The target is the mitochondrial NADH-ubiquinone oxidoreductase 24 kDa subunit homolog C11E3.12 of Schizosaccharomyces pombe. Its binding site is made of helices and loops in the N-terminal part of the chain, and the binder is a 122-residue nanobody (VHH).

Target sequence: MKPIRFFKPENLQLAKAILARYPLRFQSAALVPLLDLAQRQHGTWIPPTAMYEIASLAGVSIDYVHSLILAYPNDFFWRPKKPRVRICNSWMCQQAAEEQGNSNWDSQCRSVATKYGFDVENTGCLGNCFQGPAMWINDKIYGVNTKEKLVDIMEALTQKKN

Starting binder sequence: EVQLVESGGGLVQPGGSLRLSCAASGFTFSDFAMGWFRQAPGQEREFVALITWSGGATEYEDSAKGRFTISRDNAKNTVYLQMNSLKPEDTGVYFCAASWGLWWDSRGYAFWGQGTQVTVSS

A model of the two together, with the target as the first chain:
Amino acid sequence: MKPIRFFKPENLQLAKAILARYPLRFQSAALVPLLDLAQRQHGTWIPPTAMYEIASLAGVSIDYVHSLILAYPNDFFWRPKKPRVRICNSWMCQQAAEEQGNSNWDSQCRSVATKYGFDVENTGCLGNCFQGPAMWINDKIYGVNTKEKLVDIMEALTQKKN
Amino acid sequence: EVQLVESGGGLVQPGGSLRLSCAASGFTFSDFAMGWFRQAPGQEREFVALITWSGGATEYEDSAKGRFTISRDNAKNTVYLQMNSLKPEDTGVYFCAASWGLWWDSRGYAFWGQGTQVTVSS
Repeated sequence: MKPIRFFKPENLQLAKAILARYPLRFQSAALVPLLDLAQRQHGTWIPPTAMYEIASLAGVSIDYVHSLILAYPNDFFWRPKKPRVRICNSWMCQQAAEEQGNSNWDSQCRSVATKYGFDVENTGCLGNCFQGPAMWINDKIYGVNTKEKLVDIMEALTQKKN
Repeated sequence: EVQLVESGGGLVQPGGSLRLSCAASGFTFSDFAMGWFRQAPGQEREFVALITWSGGATEYEDSAKGRFTISRDNAKNTVYLQMNSLKPEDTGVYFCAASWGLWWDSRGYAFWGQGTQVTVSS
């Protein structure tokens, strides 16, 4: 069986070092750190080629590797995560936007986010309303009070300039 | 053009010793974990021993523990199996094999030698 190669040479050596930390009879214990390494190399998710090489290195089935990814859905992602913005529509954030002169803030945010390819949703209080208006971008909370700041954040997250 | 060539087999009396060698070519030897398997007449191929890429760790099937020692010399592209205190149950064809990873099962091994016969009989 010809091995599928995903890891860069430096990371392949690190993957082998990770495996060496665990008893040869319990190599499945190394899978979580191997999956983390693979996701860090690829960026934000674990492609099928990484799953195959990890399975091959650790002596486990591909089904087992896949089931482990599914068991940790908040930590490991097997597809690119669709970018998403959740705009706080609590009364406190609405008042903060109005006090800053942004009575159509929701519409402005939707326009910008949609231009960068983000799905846009409304959400309730995010626990940051005193810094409002608050929003959650790719599961990270921000206090964003200008269109320009939102554009800067979107460009940084997508590596696009508009 | 991958080759694994075993040698060192033969006929030996119970309690005797043999040293098997496996010379590797056609691939980057140090990138692969190595294993030894044996096949008795009428039986399936059975795991005997494995050694990690660098030689830093080894494992054995239960009956081989304490009697067999797997080792490797990455400078010579060679893996060895020192077999001591041999028993008639050890009789079979011994295969050297290479795997990308750490497999206890023949299905994880990509490259195989032709085998060398070991016969333990009085």

Numbering is sequential along each chain and follows no antibody scheme. None of these binders has been made or assayed; structures and outcomes alike are computed.

In the starting design, the binder's CDR1 and CDR2 meet target helix residues K16 and L19, and CDR2 also covers target loop residues L24 and R25. CDR3 spans the target's N-terminus, that same loop and the stretch from E53 to V60.

## Trial 1: E59S

Carrying E59S, the binder is predicted to bind far worse than the running best, here the starting design. In CDR2, E59 lies against target L24 and R25 and forms a salt bridge with R25. Serine is short and neutral, and the variant has no reliable modelled pose, which suggests that the charge pair helps anchor the binder. E59 stays.

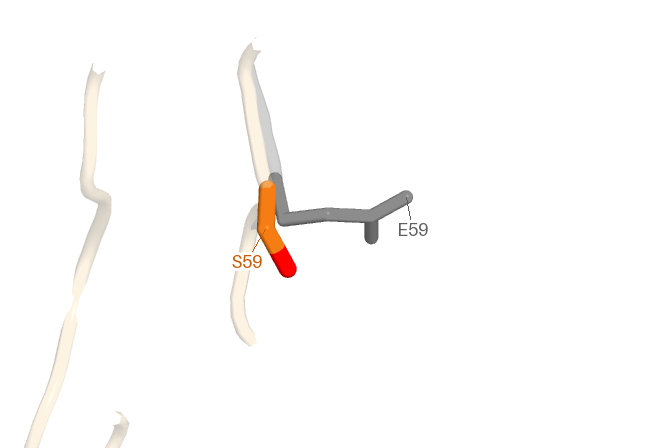
E59S, with the old binder laid onto the new pose, the old side chain gray and the new one orange; target residues, blue in close-ups, are too distant to be drawn. The close-ups each come from a single predicted structure, whose polar contacts are dashed; the text follows the consensus of the predictions, so the two can differ.

## Trial 2: T52L

With T52L, predicted binding comes out far weaker than for the running best. T52 in CDR2 rests against target L24, whereas the leucine variant cannot be placed with confidence. Although leucine suits a hydrophobic neighbour chemically, its extra bulk may not fit here. The mutation is dropped.

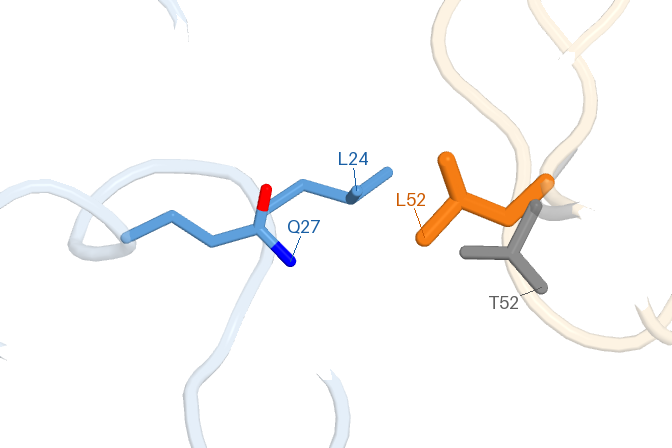
T52L with target L24 and Q27.

## Trial 3: E59D

The predicted consequence of E59D is strengthened binding. Aspartate keeps the salt bridge from CDR2 to target R25 but gives up glutamate's packing on target L24 and R25. Hydrogen bonds also disappear between the binder's Y60 backbone and target R25, and between binder W104 and the target's L24 backbone.

These losses do not explain the gain, but the contrast with serine suggests that negative charge matters more than reach. The E59D variant becomes the running best.

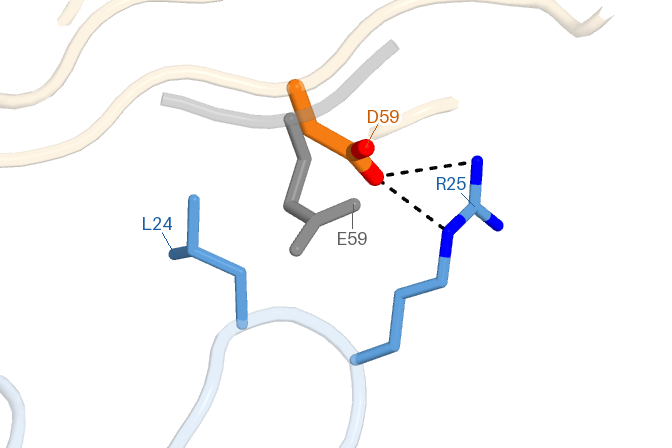
E59D with target L24 and R25.

## Trial 4: A57F

Against this target, the A57F variant is modelled as a far worse binder than the running best. The methyl group of A57 in CDR2 touches target L24, and with phenylalanine no dependable pose emerges. The ring is probably too large for such a close approach. A57 is retained.

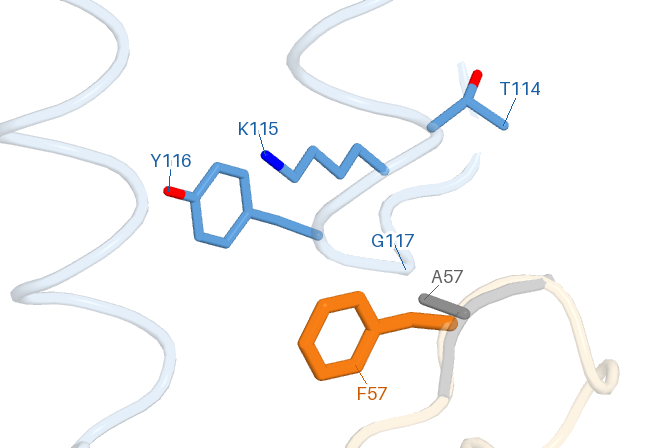
A57F, with the old binder laid onto the new pose, near target T114, K115, Y116 and G117.

## Trial 5: A57S

For the A57S variant, we would expect stronger binding than the running best's. Serine preserves this CDR2 position's contact with target L24, consistent with room for only a small side chain. Its hydroxyl may suit a partly exposed location, but no new contact accounts for the improvement. A57S is carried forward alongside E59D.

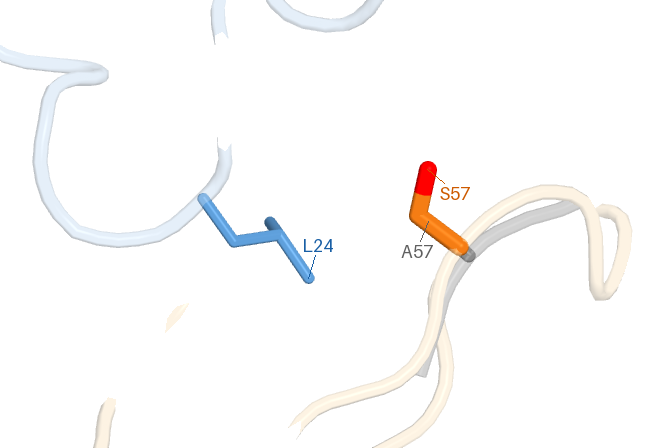
A57S with target L24.

## Trial 6: W53F

In the prediction, W53F seems to hurt binding severely. In the running best, W53 of CDR2 lies against target K16, while the phenylalanine variant has no well-defined placement. An aromatic ring alone is apparently insufficient, and the broader indole may be needed to cover the lysine's aliphatic chain. Tryptophan stays.

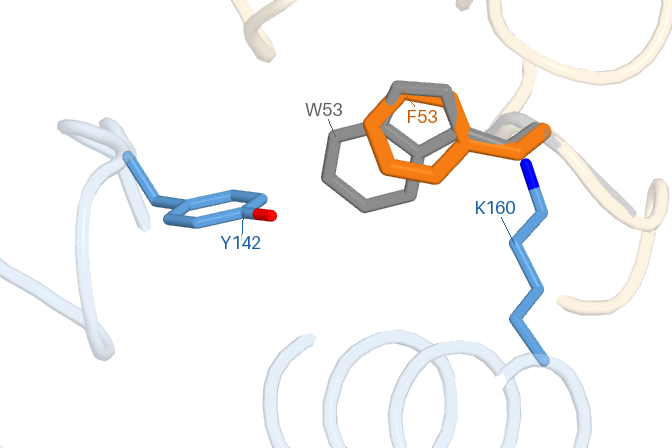
W53F, with the old binder laid onto the new pose, near target Y142 and K160.

## Trial 7: W100M

Carrying W100M, the binder is predicted to bind far worse than the running best. W100 in CDR3 sits among target P3, R5, L12 and L57 and donates a hydrogen bond to target E53. Methionine is hydrophobic but has neither the flat ring nor its NH group, which may be why the variant's pose is uncertain. The mutation is not kept.

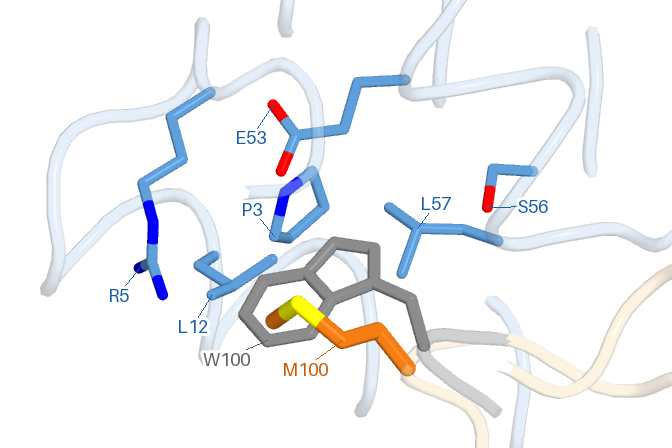
W100M with target P3, R5, L12, E53, S56 and L57.

## Trial 8: G101S

With G101S, computed binding comes out far weaker than for the running best. G101 in CDR3 only grazes target S56 and L57, yet replacing it leaves no trustworthy pose. Glycine may permit a backbone shape, or a close fit, on which its neighbours W100 and L102 depend. G101 is retained.

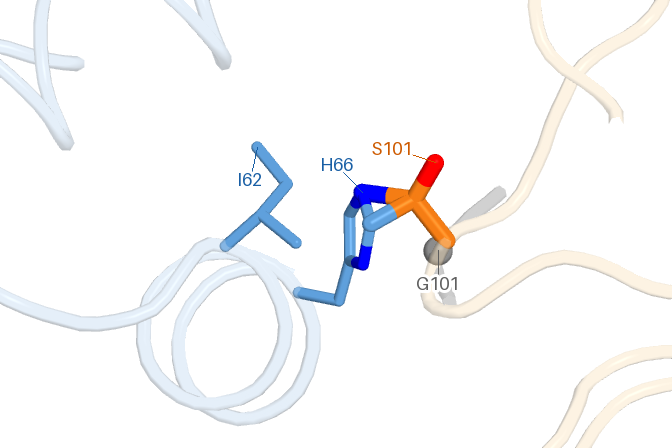
G101S, with the old binder laid onto the new pose, near target I62 and H66.

## Trial 9: F32W

The modelled consequence of F32W is strengthened binding. F32 in CDR1 makes no consistent contact with the target, whereas tryptophan reaches target P3. Binder L102 also gains packing against target L24. Aromatic faces pair well with proline rings, so the larger side chain plausibly extends the nonpolar interface. F32W joins A57S + E59D in the running best.

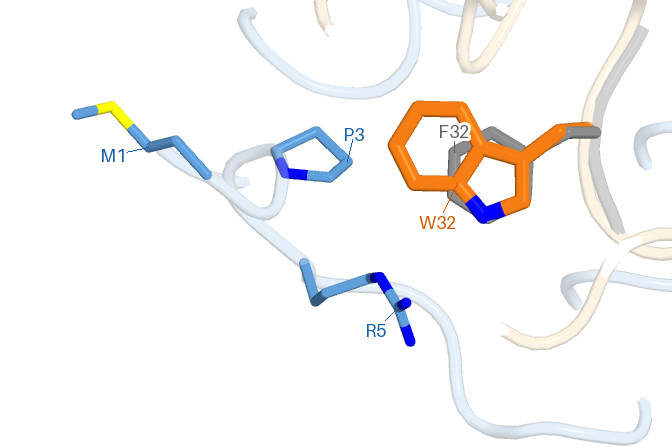
F32W with target M1, P3 and R5.

## Trial 10: W103H + F111S

Against this target, the W103H + F111S variant is predicted to be a far worse binder than the running best. Both positions are in CDR3. H103 keeps tryptophan's hydrogen bond to the target's S56 backbone and its contact with target G59, but loses packing on target S56 and V60. Binder L102 also separates from target L24. F111 has no stable target contact, whereas S111 touches target M1, as binder V2, F27 and W32 now do.

The added contacts at the target's N-terminus apparently do not offset the lost packing, although the two mutations' effects cannot be separated. Neither is kept.

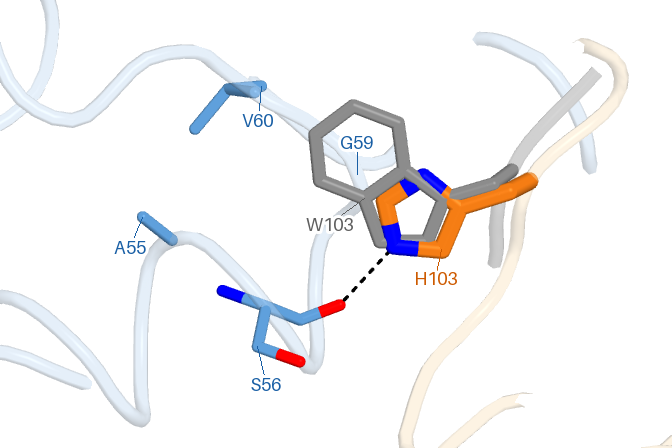
W103H with target A55, S56, G59 and V60.

## Trial 11: D59Y + W103L

For the D59Y + W103L variant, we would expect far weaker binding than the running best's. Tyrosine removes the CDR2 charge that pairs with target R25. In CDR3, leucine's side chain cannot hydrogen-bond to the target's S56 backbone and offers less surface to target S56, G59 and V60. The variant has no reliable pose, and either mutation or both could be responsible. Both are dropped.

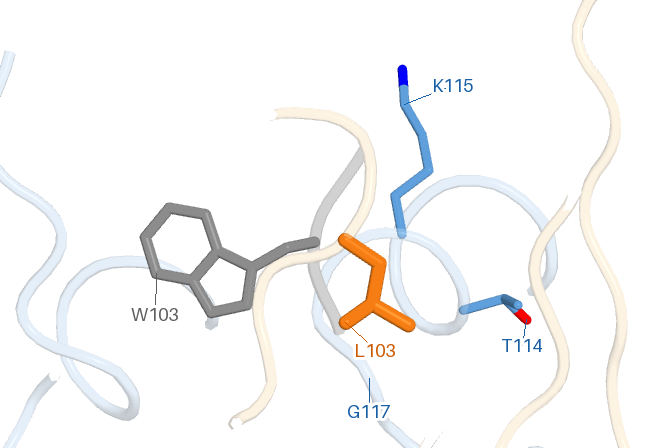
W103L, with the old binder laid onto the new pose, near target T114, K115 and G117.

## Trial 12: W53E + W103T

As modelled, W53E + W103T seems to hurt binding greatly. In the running best, W53 of CDR2 covers target K16 and L19, and W103 of CDR3 engages target S56, G59 and V60. Glutamate could in principle pair with the lysine, but no convincing pose supports this. Losing two broad rings is a likely cause, with each one's share unknown. Both tryptophans stay.

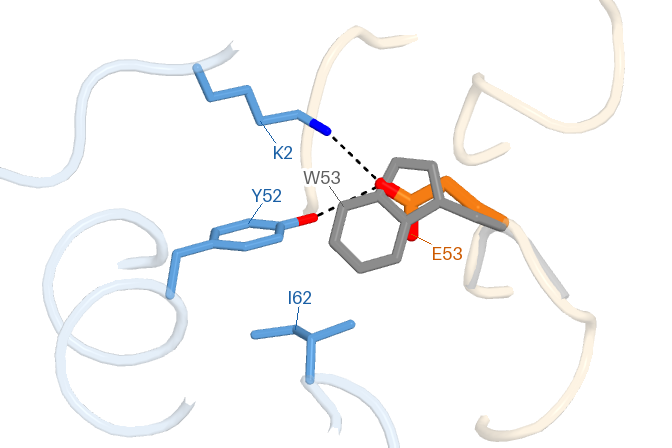
W53E, with the old binder laid onto the new pose, near target K2, Y52 and I62.

## Trial 13: G101F + F111H

Carrying G101F + F111H, the binder is computed to bind far worse than the running best. Before these CDR3 mutations, G101 lightly brushes target S56 and L57, and F111 has no persistent target contact. Afterwards, the binder cannot be positioned reliably. The result agrees with the need for glycine suggested by G101S, though F111H may contribute. The pair is discarded.

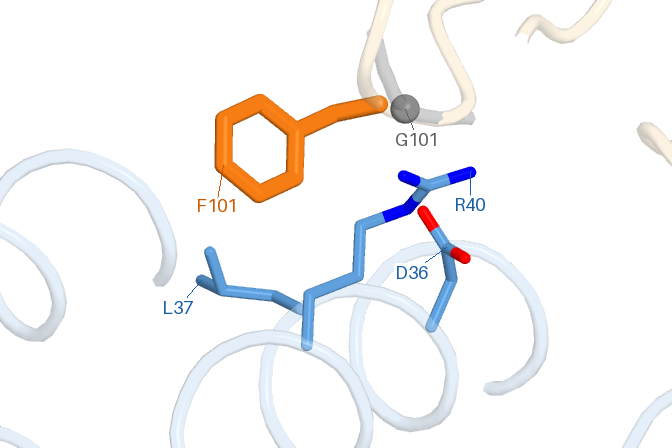
G101F, with the old binder laid onto the new pose, near target D36, L37 and R40.

## Trial 14: A110H

With A110H, predicted binding comes out about equal to that of the running best. A110 in CDR3 makes only marginal contact with target M1. Histidine hydrogen-bonds to that residue's backbone and rests on target P3, but binder L102 loses its contact with target Q27. The gains and the loss may cancel, and the running best is unchanged.

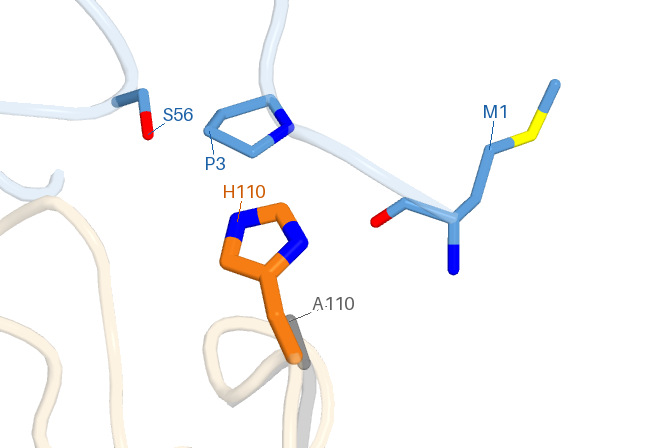
A110H with target M1, P3 and S56.

## Overall best design

The best design carries F32W + A57S + E59D. It is predicted to bind far better than the starting design, and its interface is modelled with confidence.

Final binder sequence: EVQLVESGGGLVQPGGSLRLSCAASGFTFSDWAMGWFRQAPGQEREFVALITWSGGSTDYEDSAKGRFTISRDNAKNTVYLQMNSLKPEDTGVYFCAASWGLWWDSRGYAFWGQGTQVTVSS

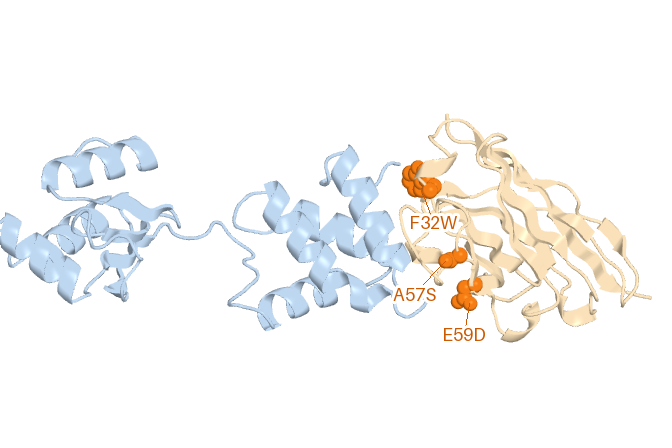
The whole final complex, with the target pale blue, the binder pale orange and the side chains changed by F32W + A57S + E59D as orange spheres.

## What this target wants from a binder

The predictions favor broad aromatic side chains across the site. Binder W100 contacts target P3, R5, L12 and L57 while hydrogen-bonding to target E53. Binder W53 covers target K16 and L19, and binder W32 reaches target P3. Tryptophan also appears preferable at binder position 103, against target S56, G59 and V60, although every replacement there comes with a second mutation. Binder D31 and L102 add backbone hydrogen bonds to target K16 and L57 respectively, and binder W104 lies on target L24, R25 and Q27, but no trial varies these three.

Near target L24 and R25, the predictions favor compact CDR2 residues: threonine at 52, serine at 57, and an acid at 59, with aspartate ahead of glutamate. They argue against bulky side chains at binder positions 52 and 57, losing the charge at 59, shrinking W53 or W100, and replacing G101. Extra contacts with target M1 bring no net predicted gain in the variants that make them, so they are a poor reason to give up packing elsewhere.